# Side-chain swaps in an antibody Fv modelled against a MaoC-like protein

Target, a MaoC-like domain-containing protein from Pontibacillus (possibly a single domain of it): MRDFKKGDHFPSIDIPEITAEHISNYAEGSGDYASIHLDKNAAQEAGFDQPIAHGMWSMALGGKLVARWLSSNFQITSYYVSFIMPVMIGDSLIVQGQILDVDQGQAEIKVRGINQREETVIKGKMIVKGWQDEKASG

Starting Fv: VH: EVQLVESGGGLVQPGGSLRLSCAASGFSITTFQMHWVRQAPGKGLEWVAAIWADDGNTYYADSVKGRFTISADTSKNTAYLQMNSLRAEDTAVYYCSRELIGDRRGVWGQGTLVTVSS VL: DIQMTQSPSSLSASVGDRVTITCRASQDIDNDLAWYQQKPGKAPKLLIYSADNLESGVPSRFSGSRSGTDFTLTISSLQPEDFATYYCQQSYELPYTFGQGTKVEIK

Heavy- and light-chain residues carry the prefixes H: and L:, target residues have none, and numbering runs sequentially along each chain. All structures and outcomes here are model predictions, untested by experiment.

The site spanned several target strands and nearby loops. In the starting design, CDR-H2 met Gln98, Leu100 and Lys110, CDR-H1 and CDR-H3 reached Arg112 and Glu118, and CDR-L3 lay against the N-terminal segment. Each trial was compared with the parent sequence, the best design up to that point.

## Trial 1: H:Gln33→Trp and L:Ser91→Gln

These swaps were expected to reduce affinity greatly. In the parent, H:Gln33 of CDR-H1 hydrogen-bonded to Gln98, and L:Ser91 of CDR-L3 grazed His9. The variant could not be placed reliably, so its contacts were unknown. Either larger side chain may have crowded the interface, and both were discarded.

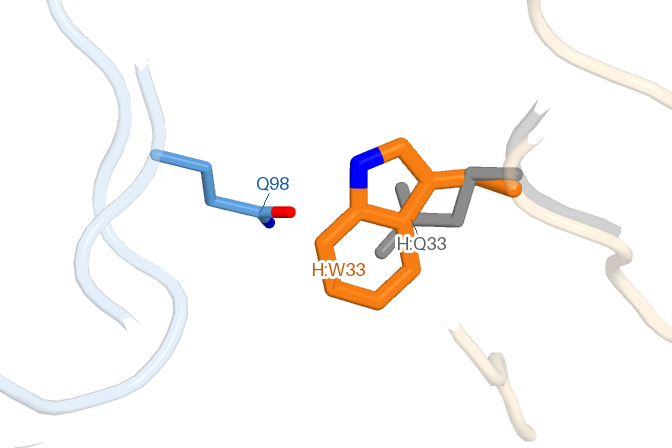
H:Gln33→Trp overlaid on the parent's pose beside Gln98, with the old side chain gray, the new one orange and target residues blue. These views use one predicted model apiece and draw its polar contacts as dashes; the description keeps to bonds found in a majority of the models.

## Trial 2: L:Asp30→Arg

This CDR-L1 swap was predicted to be beneficial. The aspartate had only brushed Pro11, whereas arginine packed against it and hydrogen-bonded to the His9 backbone. Its longer reach and hydrogen-bond donors probably suited this loop. L:Arg30 entered the parent sequence.

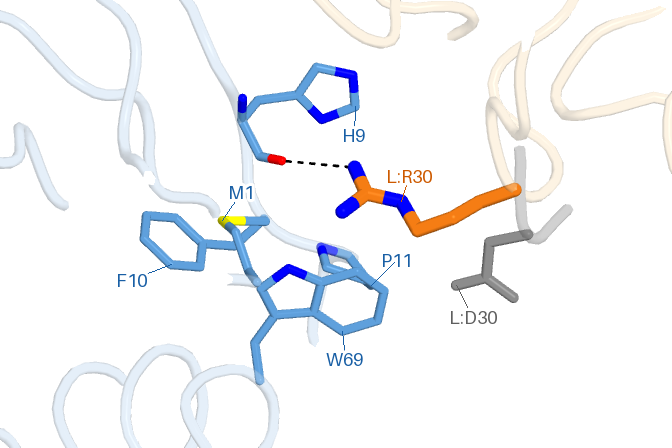
L:Asp30→Arg with Met1, His9, Phe10, Pro11 and Trp69.

## Trial 3: H:Thr31→Ser and L:Leu94→Tyr

The pair was inferior by the score. H:Ser31 in CDR-H1 kept threonine's backbone hydrogen bond to Arg112 and added a bond to Thr120. L:Tyr94 in CDR-L3 rested on Gly7, as leucine had, and bonded to Gln98. Elsewhere, H:Asp54 gained a salt bridge to Lys123, but H:Tyr59 lost its bond to the Ile99 backbone. The gains apparently did not compensate, and neither swap was kept.

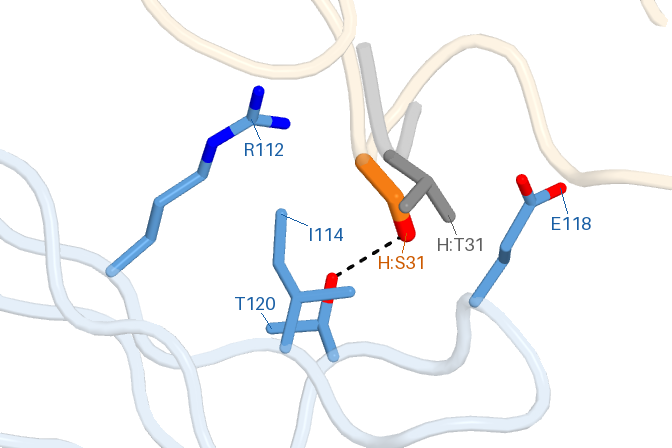
H:Thr31→Ser with Arg112, Ile114, Glu118 and Thr120.

## Trial 4: H:Asp103→Ser and L:Arg30→Asp

Together these swaps were predicted to be deleterious. Serine in CDR-H3 gave up the aspartate's hydrogen bond to Gln96, while the light-chain reversion lost the His9 backbone bond and most of the contact with Pro11. Given trial 2, removing the arginine was a plausible cause, though it was not isolated here. The parent stood.

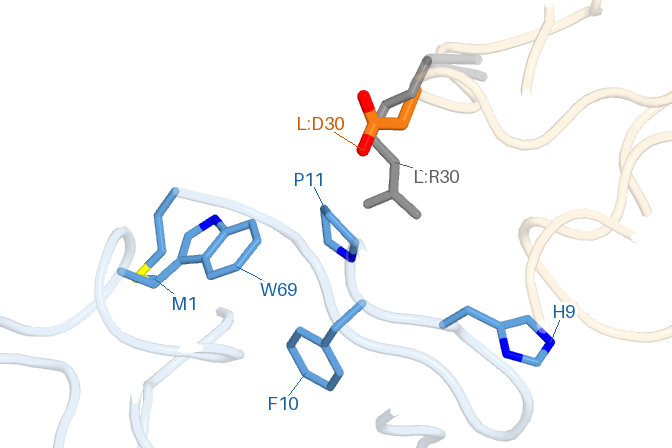
L:Arg30→Asp with Met1, His9, Phe10, Pro11 and Trp69.

## Trial 5: H:Thr31→Ser

Alone, this swap was expected to reduce affinity. The backbone bond to Arg112 gave way to glancing contact with Arg112 and Thr120. H:Phe32 left Glu118 and H:Arg104 lost a salt bridge to Asp14, although other polar contacts formed. Serine had now fared worse twice, suggesting that threonine's branched side chain helped seat CDR-H1. Threonine stayed.

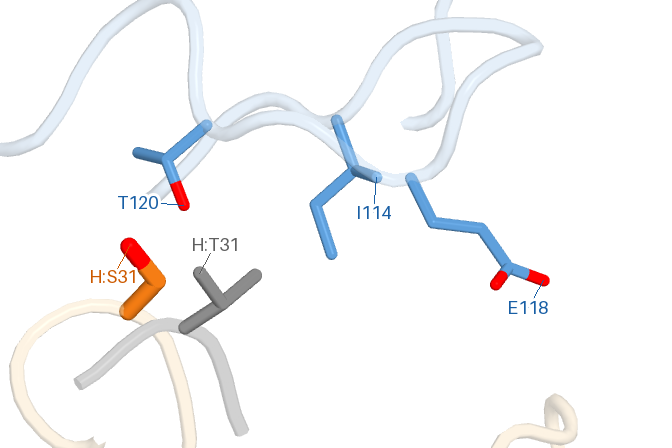
H:Thr31→Ser with Ile114, Glu118 and Thr120.

## Trial 6: L:Leu94→Ile

The prediction for this swap was neutral. Both isomers packed against Gly7, so the position of the branch seemed to matter little. Leucine was retained.

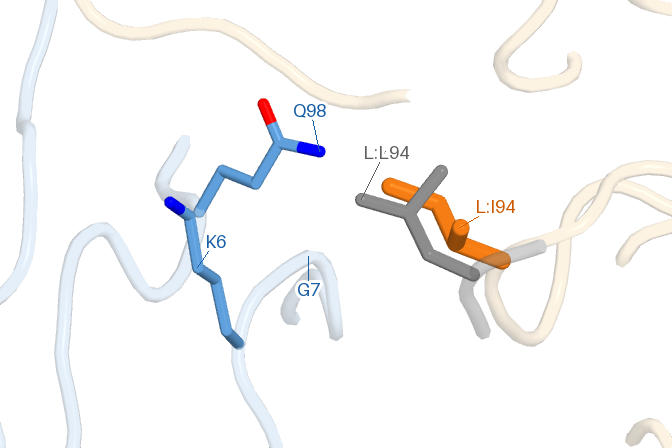
L:Leu94→Ile with Lys6, Gly7 and Gln98.

## Trial 7: H:Tyr59→His and L:Tyr92→Trp

This variant scored as inferior. H:Tyr59 in CDR-H2 had covered Lys6 and Gly7 and bonded to the Ile99 backbone; the shorter histidine kept only Lys6. In CDR-L3, tryptophan exchanged faint contacts with Asp8 and His9 for packing on Arg2, while L:Arg30 came off Pro11. Either swap could have been responsible, and both were dropped.

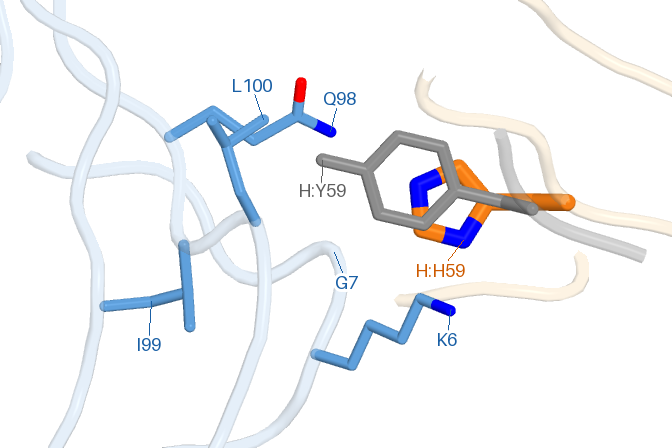
H:Tyr59→His with Lys6, Gly7, Gln98, Ile99 and Leu100.

## Trial 8: H:Trp52→Phe

Phenylalanine at this CDR-H2 position was predicted to be deleterious. Tryptophan had hydrogen-bonded to Gln98 while lying against Lys110 and Arg112. Phenylalanine packed on all three and on Leu100, but its ring had no donor, and H:Gln33 also lost its bond to Gln98. Leaving that amide without these partners may have contributed. The swap was rejected.

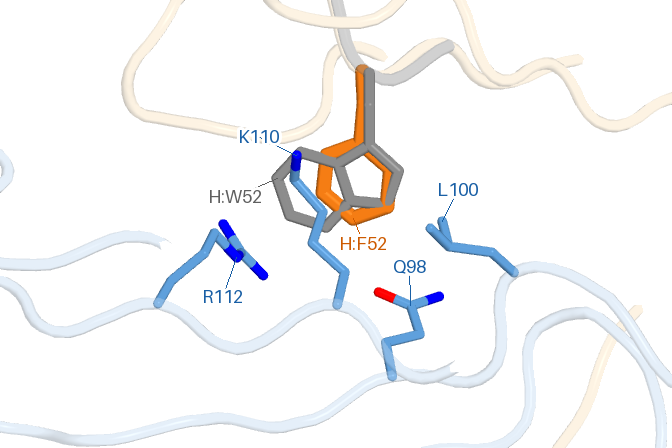
H:Trp52→Phe with Gln98, Leu100, Lys110 and Arg112.

## Trial 9: H:Trp52→Tyr

Tyrosine was also expected to reduce affinity. It packed as phenylalanine had and preserved the Gln98 bond, so that bond alone could not explain the preference for tryptophan. At His9, L:Ser91 lost a backbone bond while L:Tyr96 gained contact. The broader indole perhaps fitted the lysine and arginine side chains better than either single ring, and it remained.

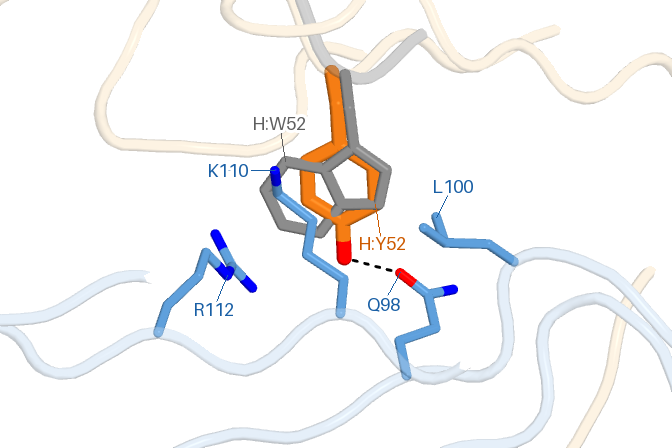
H:Trp52→Tyr with Gln98, Leu100, Lys110 and Arg112.

## Trial 10: H:Asp55→Trp and L:Leu94→Ser

By the score, this pair was far inferior. Tryptophan in CDR-H2 replaced a salt bridge to Lys110 with packing on Leu100, Lys110, Gly124 and Lys125. Serine still touched Gly7, but L:Ser91 lost its His9 bond. Removing an acid from a lysine-rich patch may have been costly, even though H:Asp54 picked up Lys123; so may shrinking the leucine. Neither swap was adopted.

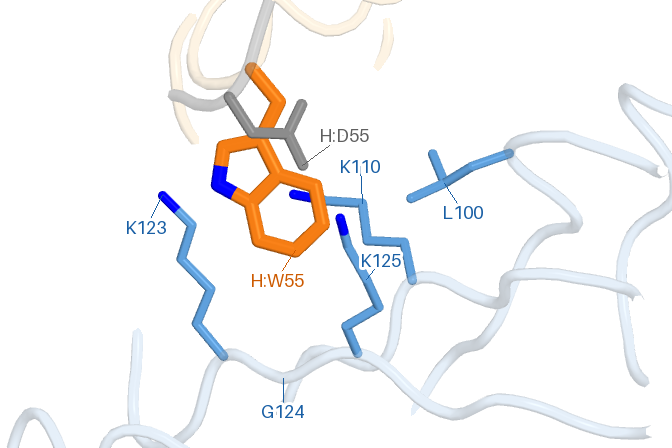
H:Asp55→Trp with Leu100, Lys110, Lys123, Gly124 and Lys125.

## Trial 11: H:Phe32→Gln and H:Arg105→Tyr

A large reduction in affinity was expected from these swaps. Both original residues, in CDR-H1 and CDR-H3 respectively, had packed on Ile114, and the phenylalanine also on Glu118. Glutamine offered a hydrogen bond to Glu118, and tyrosine made no stable contact. Salt bridges from H:Glu99 to Arg112 and H:Arg104 to Asp14 also disappeared. Uncovering the nonpolar Ile114 may have unsettled the region, and the parent was kept.

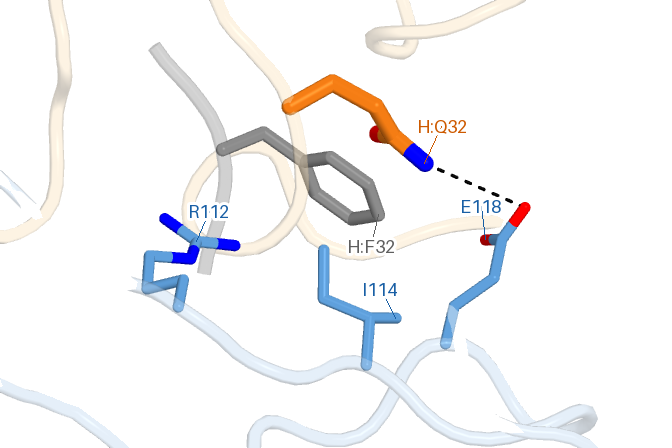
H:Phe32→Gln with Arg112, Ile114 and Glu118.

## Trial 12: H:Asp103→Ser and H:Gly106→Ala

These CDR-H3 swaps were expected to enhance affinity. Serine again lost the Gln96 bond, and position 106 had no lasting target contact before or after. However, H:Ile101 now packed on Gln96 and formed a backbone hydrogen bond with it, and H:Arg104 bonded to Ser12, although H:Glu99 lost its bridge to Arg112. The loop seemed to have settled differently, perhaps because alanine is less flexible than glycine, but neither swap could be credited alone. Both were carried forward.

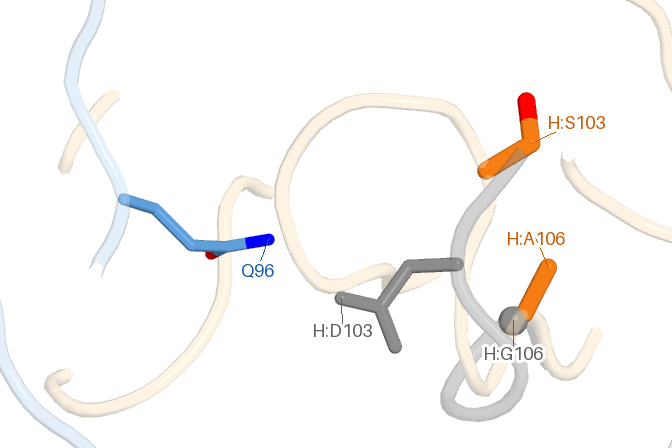
H:Asp103→Ser and H:Gly106→Ala with Gln96.

## Trial 13: H:Arg104→Gln

A deleterious effect was predicted for this CDR-H3 swap. Arginine had bridged to Asp14, bonded to Ser12 and packed on Ile94. Glutamine, shorter and uncharged, held none of these, and new light-chain contacts with Arg2 and Trp69 apparently fell short of replacing them. Arginine was retained.

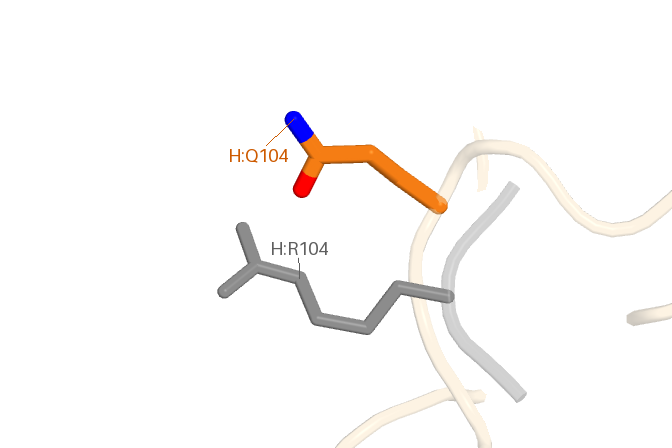
H:Arg104→Gln, with the parent overlaid on the variant's pose and no target residue near enough to draw.

## Trial 14: H:Ile29→Phe and L:Asn53→Lys

This pair was superior by the score. Neither position, in CDR-H1 and CDR-L2 respectively, contacted the target consistently before or after. H:Thr31 gained a hydrogen bond to Thr120, hinting at a shift in CDR-H1, but the contacts otherwise left the result unexplained. Both swaps joined the parent sequence.

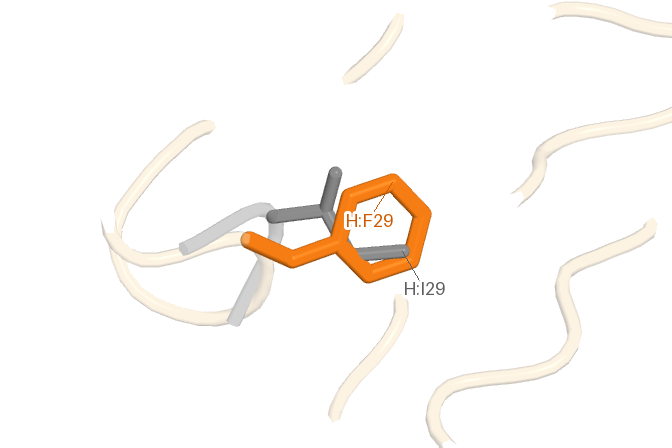
H:Ile29→Phe, with no target residue near enough to draw.

## Trial 15: H:Asp55→Glu and H:Ile101→Phe

The combination was predicted to be strongly deleterious. Glutamate extended the Lys110 salt bridge to include Lys123 and Lys125. Phenylalanine in CDR-H3 kept His9 and reached Asp8 and Gln98, but lost isoleucine's packing on Gln96 and Gly97 and its backbone bond to Gln96. The ring may have displaced the loop from that strand, though the glutamate could not be cleared of blame. Both were discarded.

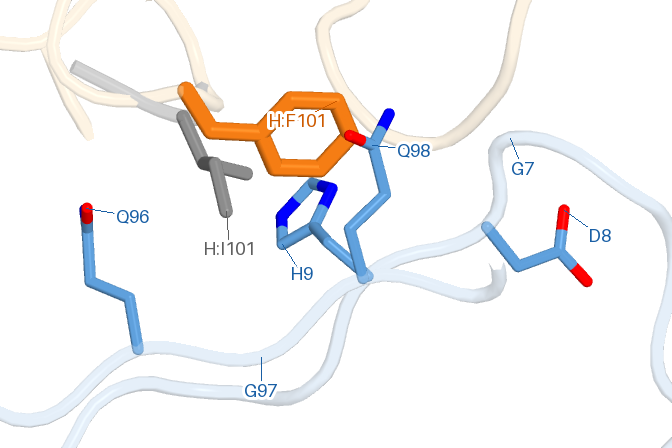
H:Ile101→Phe with Gly7, Asp8, His9, Gln96, Gly97 and Gln98.

## The resulting design

The best design came from trial 14 and carried H:Ile29→Phe, H:Asp103→Ser, H:Gly106→Ala, L:Asp30→Arg and L:Asn53→Lys. It was far superior to the start by the score, with a confidently modelled interface.

Final Fv: VH: EVQLVESGGGLVQPGGSLRLSCAASGFSFTTFQMHWVRQAPGKGLEWVAAIWADDGNTYYADSVKGRFTISADTSKNTAYLQMNSLRAEDTAVYYCSRELIGSRRAVWGQGTLVTVSS VL: DIQMTQSPSSLSASVGDRVTITCRASQDIRNDLAWYQQKPGKAPKLLIYSADKLESGVPSRFSGSRSGTDFTLTISSLQPEDFATYYCQQSYELPYTFGQGTKVEIK

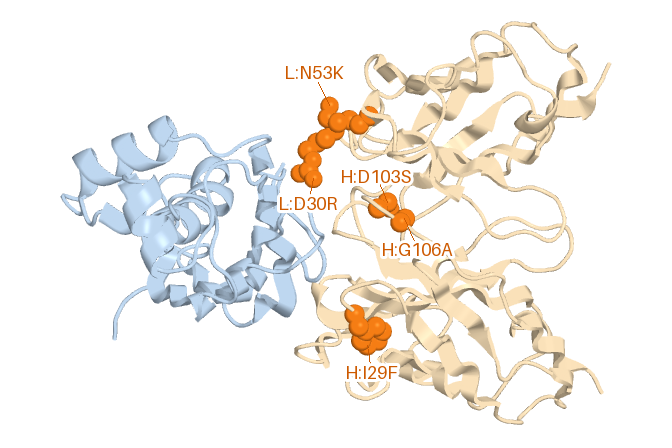
The whole final complex, with the target pale blue, the binder pale orange and side chains differing from the start as orange spheres.

## What the target wants from a binder

The predictions favored tryptophan at H:52, against Gln98, Lys110 and Arg112, and threonine at H:31. They also favored arginine at H:104, facing Ser12, Asp14 and Ile94, and at L:30, beside Pro11. Each of these preferences rested on a single-swap comparison. Leucine and isoleucine served equally at L:94, over Gly7.

Paired swaps gave less certain support to a compact polar H:Gln33 at Gln98, an acidic H:Asp55 at Lys110, an aromatic H:Phe32 and a basic H:Arg105 near Ile114 and Glu118, and a branched H:Ile101 on Gln96 and Gly97. The same held for H:Tyr59, whose length let it reach the Ile99 backbone.

The models argued against shrinking H:Thr31, H:Trp52 or either arginine, and, more tentatively, against large rings at H:33, H:55 and H:101. Extra contacts alone were a poor guide, while swaps at positions with no stable target contact twice accompanied a predicted gain.